The target was a restriction endonuclease from Bacteroidales, or possibly one domain of it. The site in question lay mainly along a helix near the start of its chain, where leucines and tyrosines sat among charged and polar residues.

The target sequence: MYSRLKIEYYKNLLRTMRVSRVNGKNNYAKPILMLSILQGINNGSIIDNRIVLTESLINTYEAFFKEYCQQSITSPIYPFYYLKGDGFYHLVGSYSRKNPSAKYLRENVEYAKLDDDLWQLLQNEEARNEIKETIINYFINPNKE

The starting design, a helical minibinder of 63 residues: SSEETLNQIIEAVARGDKEEAIRLLRNADMIKIAKVMAKYYKKAKTPKTKKIAKKLKKVFFSE

Predicted starting complex, target first:
Amino acid sequence: MYSRLKIEYYKNLLRTMRVSRVNGKNNYAKPILMLSILQGINNGSIIDNRIVLTESLINTYEAFFKEYCQQSITSPIYPFYYLKGDGFYHLVGSYSRKNPSAKYLRENVEYAKLDDDLWQLLQNEEARNEIKETIINYFINPNKE
Amino acid sequence: SSEETLNQIIEAVARGDKEEAIRLLRNADMIKIAKVMAKYYKKAKTPKTKKIAKKLKKVFFSE
Repeated sequence: MYSRLKIEYYKNLLRTMRVSRVNGKNNYAKPILMLSILQGINNGSIIDNRIVLTESLINTYEAFFKEYCQQSITSPIYPFYYLKGDGFYHLVGSYSRKNPSAKYLRENVEYAKLDDDLWQLLQNEEARNEIKETIINYFINPNKE
Repeated sequence: SSEETLNQIIEAVARGDKEEAIRLLRNADMIKIAKVMAKYYKKAKTPKTKKIAKKLKKVFFSE
């Protein structure tokens, strides 16, 4: 089910991720969490369309954040919550607070899920690598190409 | 243009003409139409545009 239309749609949707600014610099926490999810799919630590901030996902996120950013690590709970506004990522659970604490989110958000079509694409290694490269090239290394 | 083509697809979907929407999509530049479609999805904020966007996605990804 690897469709060129479907993958190009999601590449473009991912490019529209809204990034915030922290101390006058762009905060790449959302792209980095997405890269961490892709790594979890690649290495088998994420096997269902049911994404939880496990120790493995958090460790991957922190490693990627250190690798790609010169800022203090943004807690992964914040991109875990705020990706819900970007059109391909959906939170499951009971939550209603603006700017909730990490404790509140752990207690009220059961998991995140991607669009089923995106999840299906990401099961294909070649499609997953295209998505990974899109995120890196657009957000992390825009001048490398 | 791919914007014009997407508008034609939207109009076909809005009138319930799924066959015309599929025909237009099959004749479109897939890379360019996907880009315009992703922009449309991000801008679809009202109940009306969200309903159209859901129908478009169904046409785009139908099996």

Each variant was made from the best design so far, called the baseline, and compared with it. Nothing was measured in a lab: every structure and every outcome came from computation.

## Variant 1: position 57

The predicted verdict on proline in place of the binder's Lys57 was improved binding. From the fourth helix, the lysine had formed a hydrogen bond with target Tyr10 and a salt bridge with target Asp115. Proline gave these up and rested against target Tyr9, while binder Phe61 gained contact with target Leu5. Proline often disrupts helices, but here its nonpolar ring may have suited the tyrosine well enough to outweigh the losses. The mutation was kept.

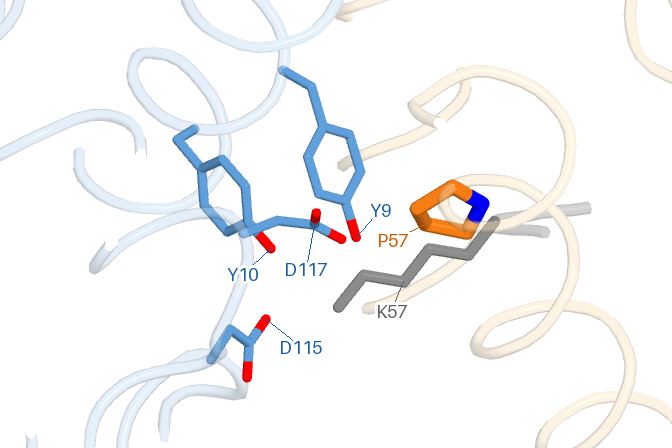
Proline in place of Lys57, with the old side chain gray, the new one orange, and target Tyr9, Tyr10, Asp115 and Asp117 blue. In every panel, a dashed line is a polar contact in that particular model; the description keeps to bonds found in a majority of the models.

## Variant 2: positions 22, 30, 34 and 41

Within the binder, putting arginine in place of Ile22, proline in place of Met30, and leucine in place of both Ala34 and Tyr41 sharply decreased predicted affinity. Ile22 had made no lasting contact, but Met30 had touched target Leu5, Ala34 target Glu8 and Tyr9, and Tyr41 target Gly87. The variant could not be placed reliably, and no single mutation could be blamed. The baseline stood.

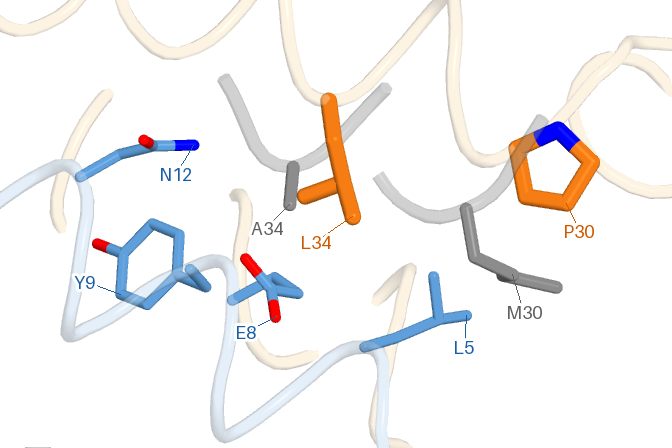
Leucine in place of Ala34 and proline in place of Met30, with target Leu5, Glu8, Tyr9 and Asn12.

## Variant 3: position 34

Assessed with glycine in place of Ala34, the binder was predicted to perform about like the baseline. The alanine, in the third helix, had sat against target Glu8 and Tyr9, whereas glycine only grazed them and their neighbours. Binder Met30 meanwhile reached target Arg4. The methyl group seemed dispensable, but alanine stayed.

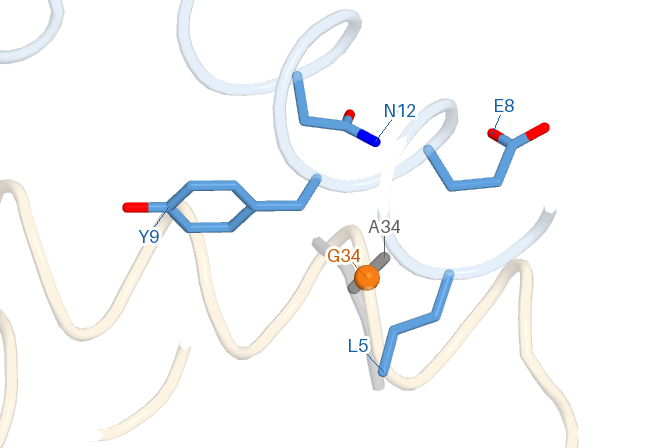
Glycine in place of Ala34, with target Leu5, Glu8, Tyr9 and Asn12.

## Variant 4: position 31

Were the binder to take on arginine in place of Ile31, the expected result would be weaker binding. This third-helix isoleucine had leaned on target Glu8. Arginine might seem a natural partner for glutamate, but no trustworthy bound arrangement emerged to show what it did. Compact nonpolar packing may have mattered more than opposite charge, and isoleucine remained.

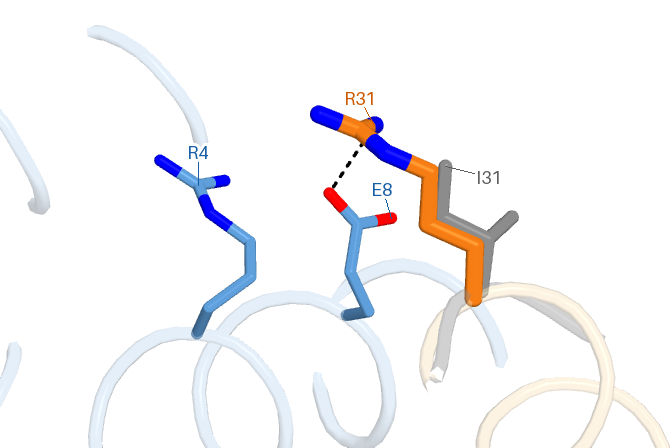
Arginine in place of Ile31, with target Arg4 and Glu8.

## Variant 5: position 61

For aspartate in place of the binder's Phe61, the computed verdict was greatly reduced binding. The ring had extended from the fourth helix to target Leu5, Lys6, Tyr9 and Asp117, and without it the binder's position became uncertain. A short acid probably could not cover that patch, and may have been repelled by Asp117. Phenylalanine was retained.

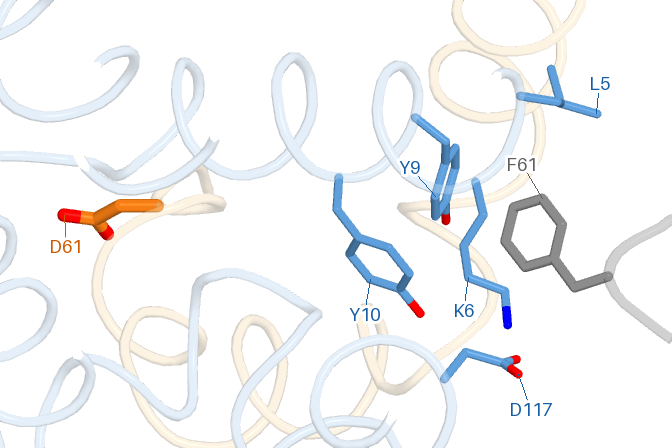
Aspartate in place of Phe61, with the variant laid onto the earlier design's pose beside target Leu5, Lys6, Tyr9, Tyr10 and Asp117.

## Variant 6: position 30

Within the binder, glutamine in place of Met30 increased predicted affinity. The methionine, early in the third helix, had pressed against target Leu5, which the similarly sized but more polar glutamine only brushed. The contacts did not explain the gain. Glutamine joined the baseline.

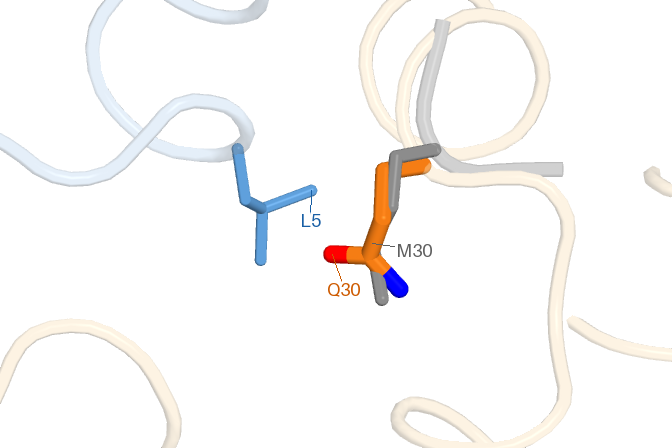
Glutamine in place of Met30, with target Leu5.

## Variant 7: position 41

With lysine in place of Tyr41, the binder outperformed the baseline in the prediction. The third-helix tyrosine had lain against Gly87, in a target loop, and hydrogen-bonded to its backbone. Lysine kept the packing without the bond, and binder Pro57 lost contact with target Tyr9. A positive charge may have suited the neighbourhood of target Asp86, although Lys41 showed no salt bridge. Lysine was carried forward.

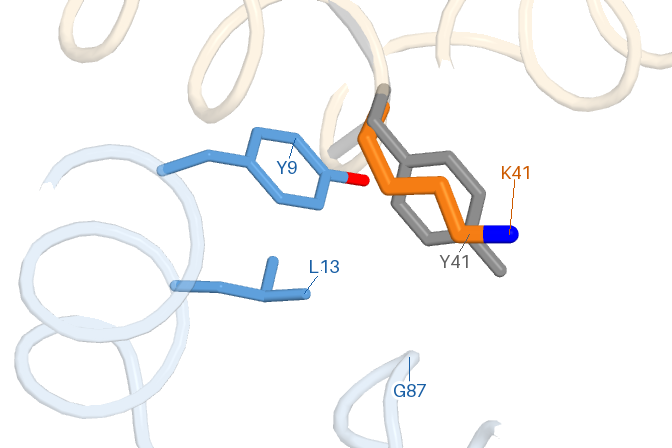
Lysine in place of Tyr41, with target Tyr9, Leu13 and Gly87.

## Variant 8: position 63

Giving the binder glutamine in place of Glu63 brought a predicted improvement in binding. Neither residue, at the very end of the chain, made lasting contact with the target. The mutation removed a negative charge while preserving shape, so a longer-range electrostatic effect was possible, but the contacts offered no explanation. This variant became the baseline.

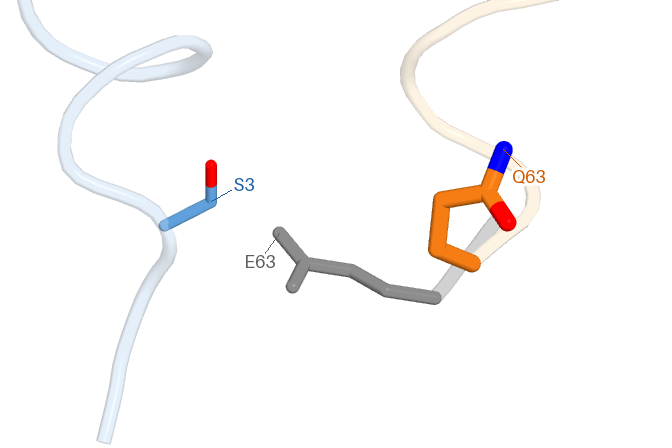
Glutamine in place of Glu63, with target Ser3.

## Variant 9: positions 28, 36, 41 and 63

The predicted verdict on a binder with serine in place of Ala28, leucine in place of Val36, tyrosine in place of Lys41 and glutamate in place of Gln63 was reduced binding. Of these positions, only 41 touched the target. Its lysine had by now reached target Leu13 as well as Gly87, while tyrosine returned to Gly87 alone and restored the backbone hydrogen bond. Undoing two earlier gains plausibly caused the drop, though the other mutations could have contributed. None was kept.

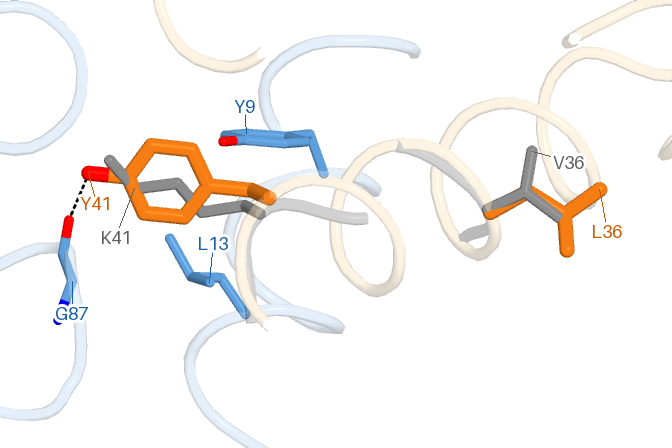
Tyrosine in place of Lys41 and leucine in place of Val36, with target Tyr9, Leu13 and Gly87.

## Variant 10: positions 30, 34, 35 and 58

Within the binder, histidine in place of Gln30, glycine in place of Ala34, alanine in place of Lys35 and glutamate in place of Lys58 together increased modelled affinity. Histidine made fuller contact with target Leu5. Glycine eased away from target Glu8 and Tyr9, alanine from target Asn12, and position 58 stayed off the interface. Binder Ile31 also reached target Arg4, and binder Ile33 met Leu5.

Smaller side chains may have let the third helix settle differently, but the credit belonged to the set, especially as glycine alone had earlier made little difference. All four mutations were adopted.

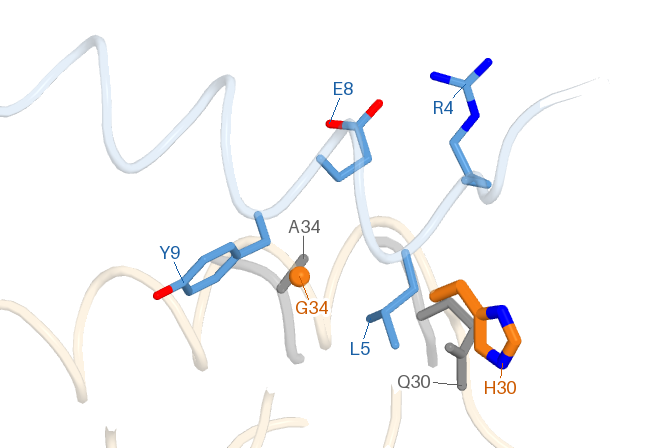
Glycine in place of Ala34 and histidine in place of Gln30, with target Arg4, Leu5, Glu8 and Tyr9.

## Variant 11: position 57

Assessed with alanine in place of Pro57, the binder was predicted to underperform the baseline. Proline had by then regained its contact with target Tyr9. Alanine made no steady contact, although binder Lys41 now touched that tyrosine. This suggested that proline contributed through its ring or backbone shape, beyond merely removing the original lysine. Proline stayed.

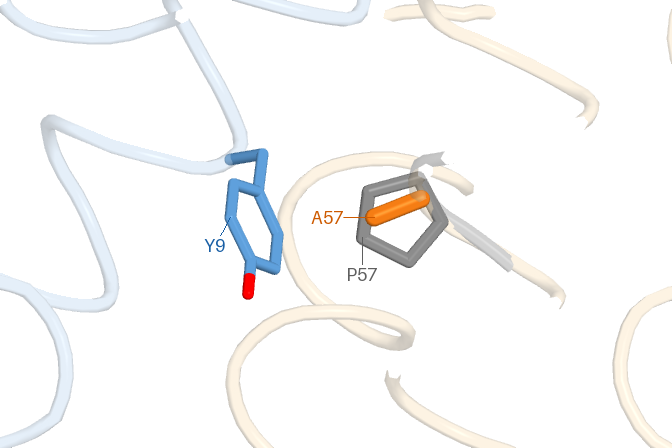
Alanine in place of Pro57, with target Tyr9.

## Variant 12: position 56

Were the binder to carry methionine in place of Leu56, the predicted result would be a large loss of binding. The fourth-helix leucine had no persistent contact with the target, yet the variant could not be positioned with confidence. Interface contacts did not account for this, though leucine may have supported the binder's own fold. It was left in place.

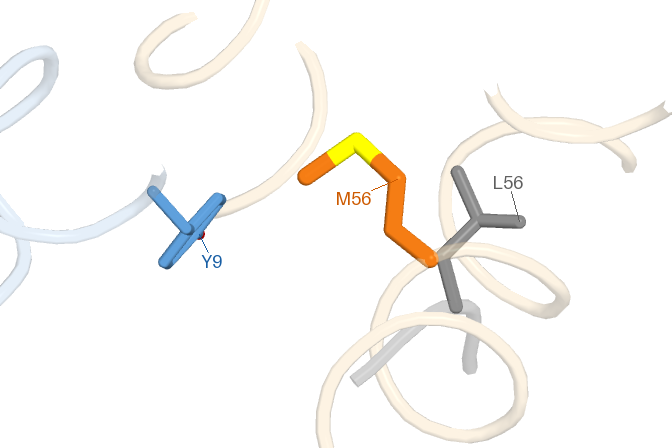
Methionine in place of Leu56, with target Tyr9.

## Variant 13: position 25

The computed verdict on alanine in place of the binder's Leu25 was much weaker binding. Leucine had stretched from the second helix to target Leu5, and alanine fell short. A new contact between binder Phe61 and target Tyr10 did not compensate. The nonpolar fit between the leucines appeared important, and the mutation was dropped.

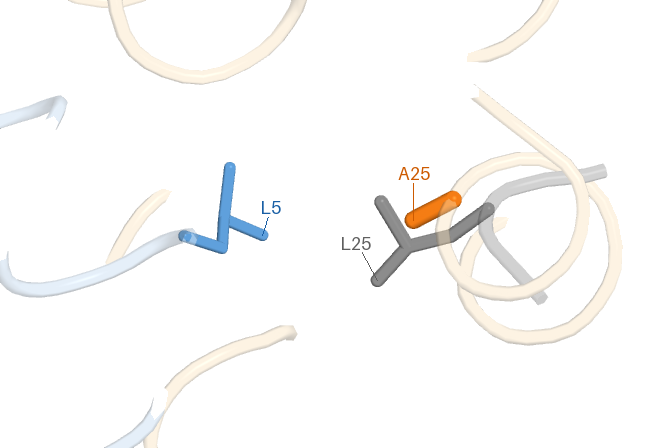
Alanine in place of Leu25, with target Leu5.

## Variant 14: position 38

In the binder's third helix, threonine in place of Ala38 steeply decreased predicted affinity. Alanine had nestled among target Tyr9, Asn12 and Leu13. Threonine still met Asn12 and Leu13, but exchanged packing against Tyr9 for a hydrogen bond to its backbone. A branched, polar side chain probably fitted this snug spot poorly, despite the new bond. Alanine remained.

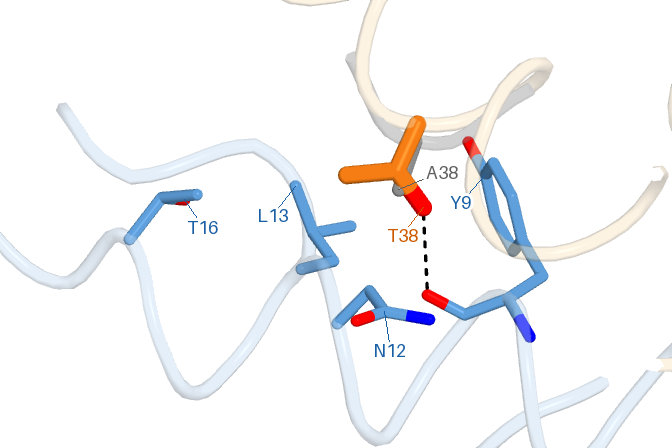
Threonine in place of Ala38, with target Tyr9, Asn12, Leu13 and Thr16.

## Variant 15: positions 25, 31, 35 and 38

With threonine in place of Leu25, glutamate in place of Ile31, aspartate in place of Ala35 and asparagine in place of Ala38, the binder fell far below the baseline in predicted binding. The old residues had lined the target helix from Arg4 to Leu13, and the variant had no dependable placement there. Making this nonpolar face polar and acidic probably spoiled its packing, though individual effects could not be separated. The baseline held.

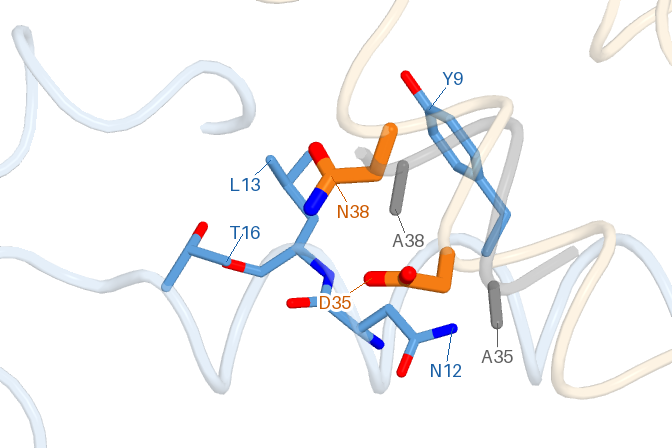
Asparagine in place of Ala38 and aspartate in place of Ala35, with target Tyr9, Asn12, Leu13 and Thr16.

## Variant 16: positions 10, 25, 35 and 58

Giving the binder valine in place of Ile10, isoleucine in place of Leu25, and lysine in place of both Ala35 and Glu58 resulted in a large predicted loss of binding. The binder shifted on the target. Position 25 lost target Leu5, position 35 lost its faint touch on target Asn12, and positions 10 and 58 remained out of contact. Isoleucine branches closer to the backbone than leucine and may have fitted less well, but it was never tested alone. The variant was set aside.

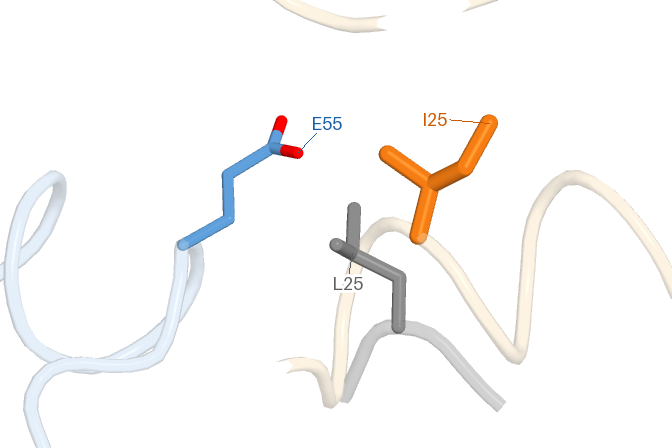
Isoleucine in place of Leu25, with the old binder laid onto the new pose and target Glu55 shown.

## What the target wanted from a binder

The best design was variant 10, predicted to bind far better than the start. It carried His30, Gly34, Ala35, Lys41, Pro57, Glu58 and Gln63.

Its sequence: SSEETLNQIIEAVARGDKEEAIRLLRNADHIKIGAVMAKYKKKAKTPKTKKIAKKLPEVFFSQ

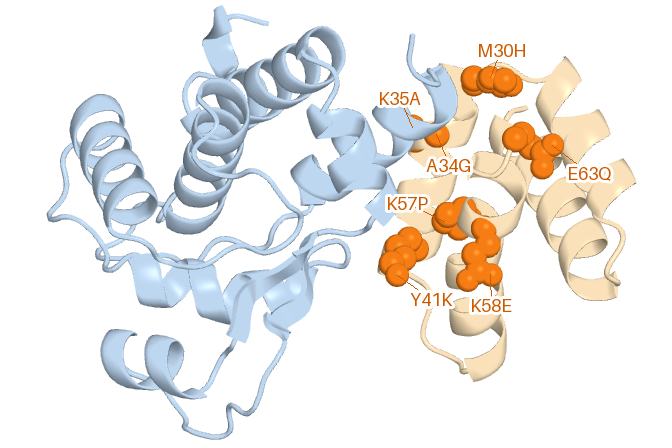
The whole final complex, with the target pale blue, the binder pale orange and the side chains that differ from the start as orange spheres.

The predictions favored largely nonpolar cover for target Leu5 and Tyr9. Binder Leu25, His30, Ile33, Phe60 and Phe61 gathered around the leucine, while binder Met37, Ala38, Pro57 and Phe61 met the tyrosine. Single mutations supported leucine at 25, isoleucine at 31, a small alanine at 38, proline at 57 and a large nonpolar ring at 61. Small residues at 34 and 35 were favored as part of a set.

Toward the edge of the site, the predictions preferred lysine to tyrosine at binder position 41, beside target Leu13 and Gly87. Binder Lys42, never varied, touched Leu13 and hydrogen-bonded to target Thr16. Away from direct contact, glutamine was preferred to glutamate at binder position 63, and leucine to methionine at 56.

The changes to avoid, by these predictions, were shrinking Leu25, enlarging Ala38 to a polar residue, and putting charge at 31 or 61. Hydrogen bonds and salt bridges were an unreliable guide here, and the fit of side chains against the target helix appeared to matter more.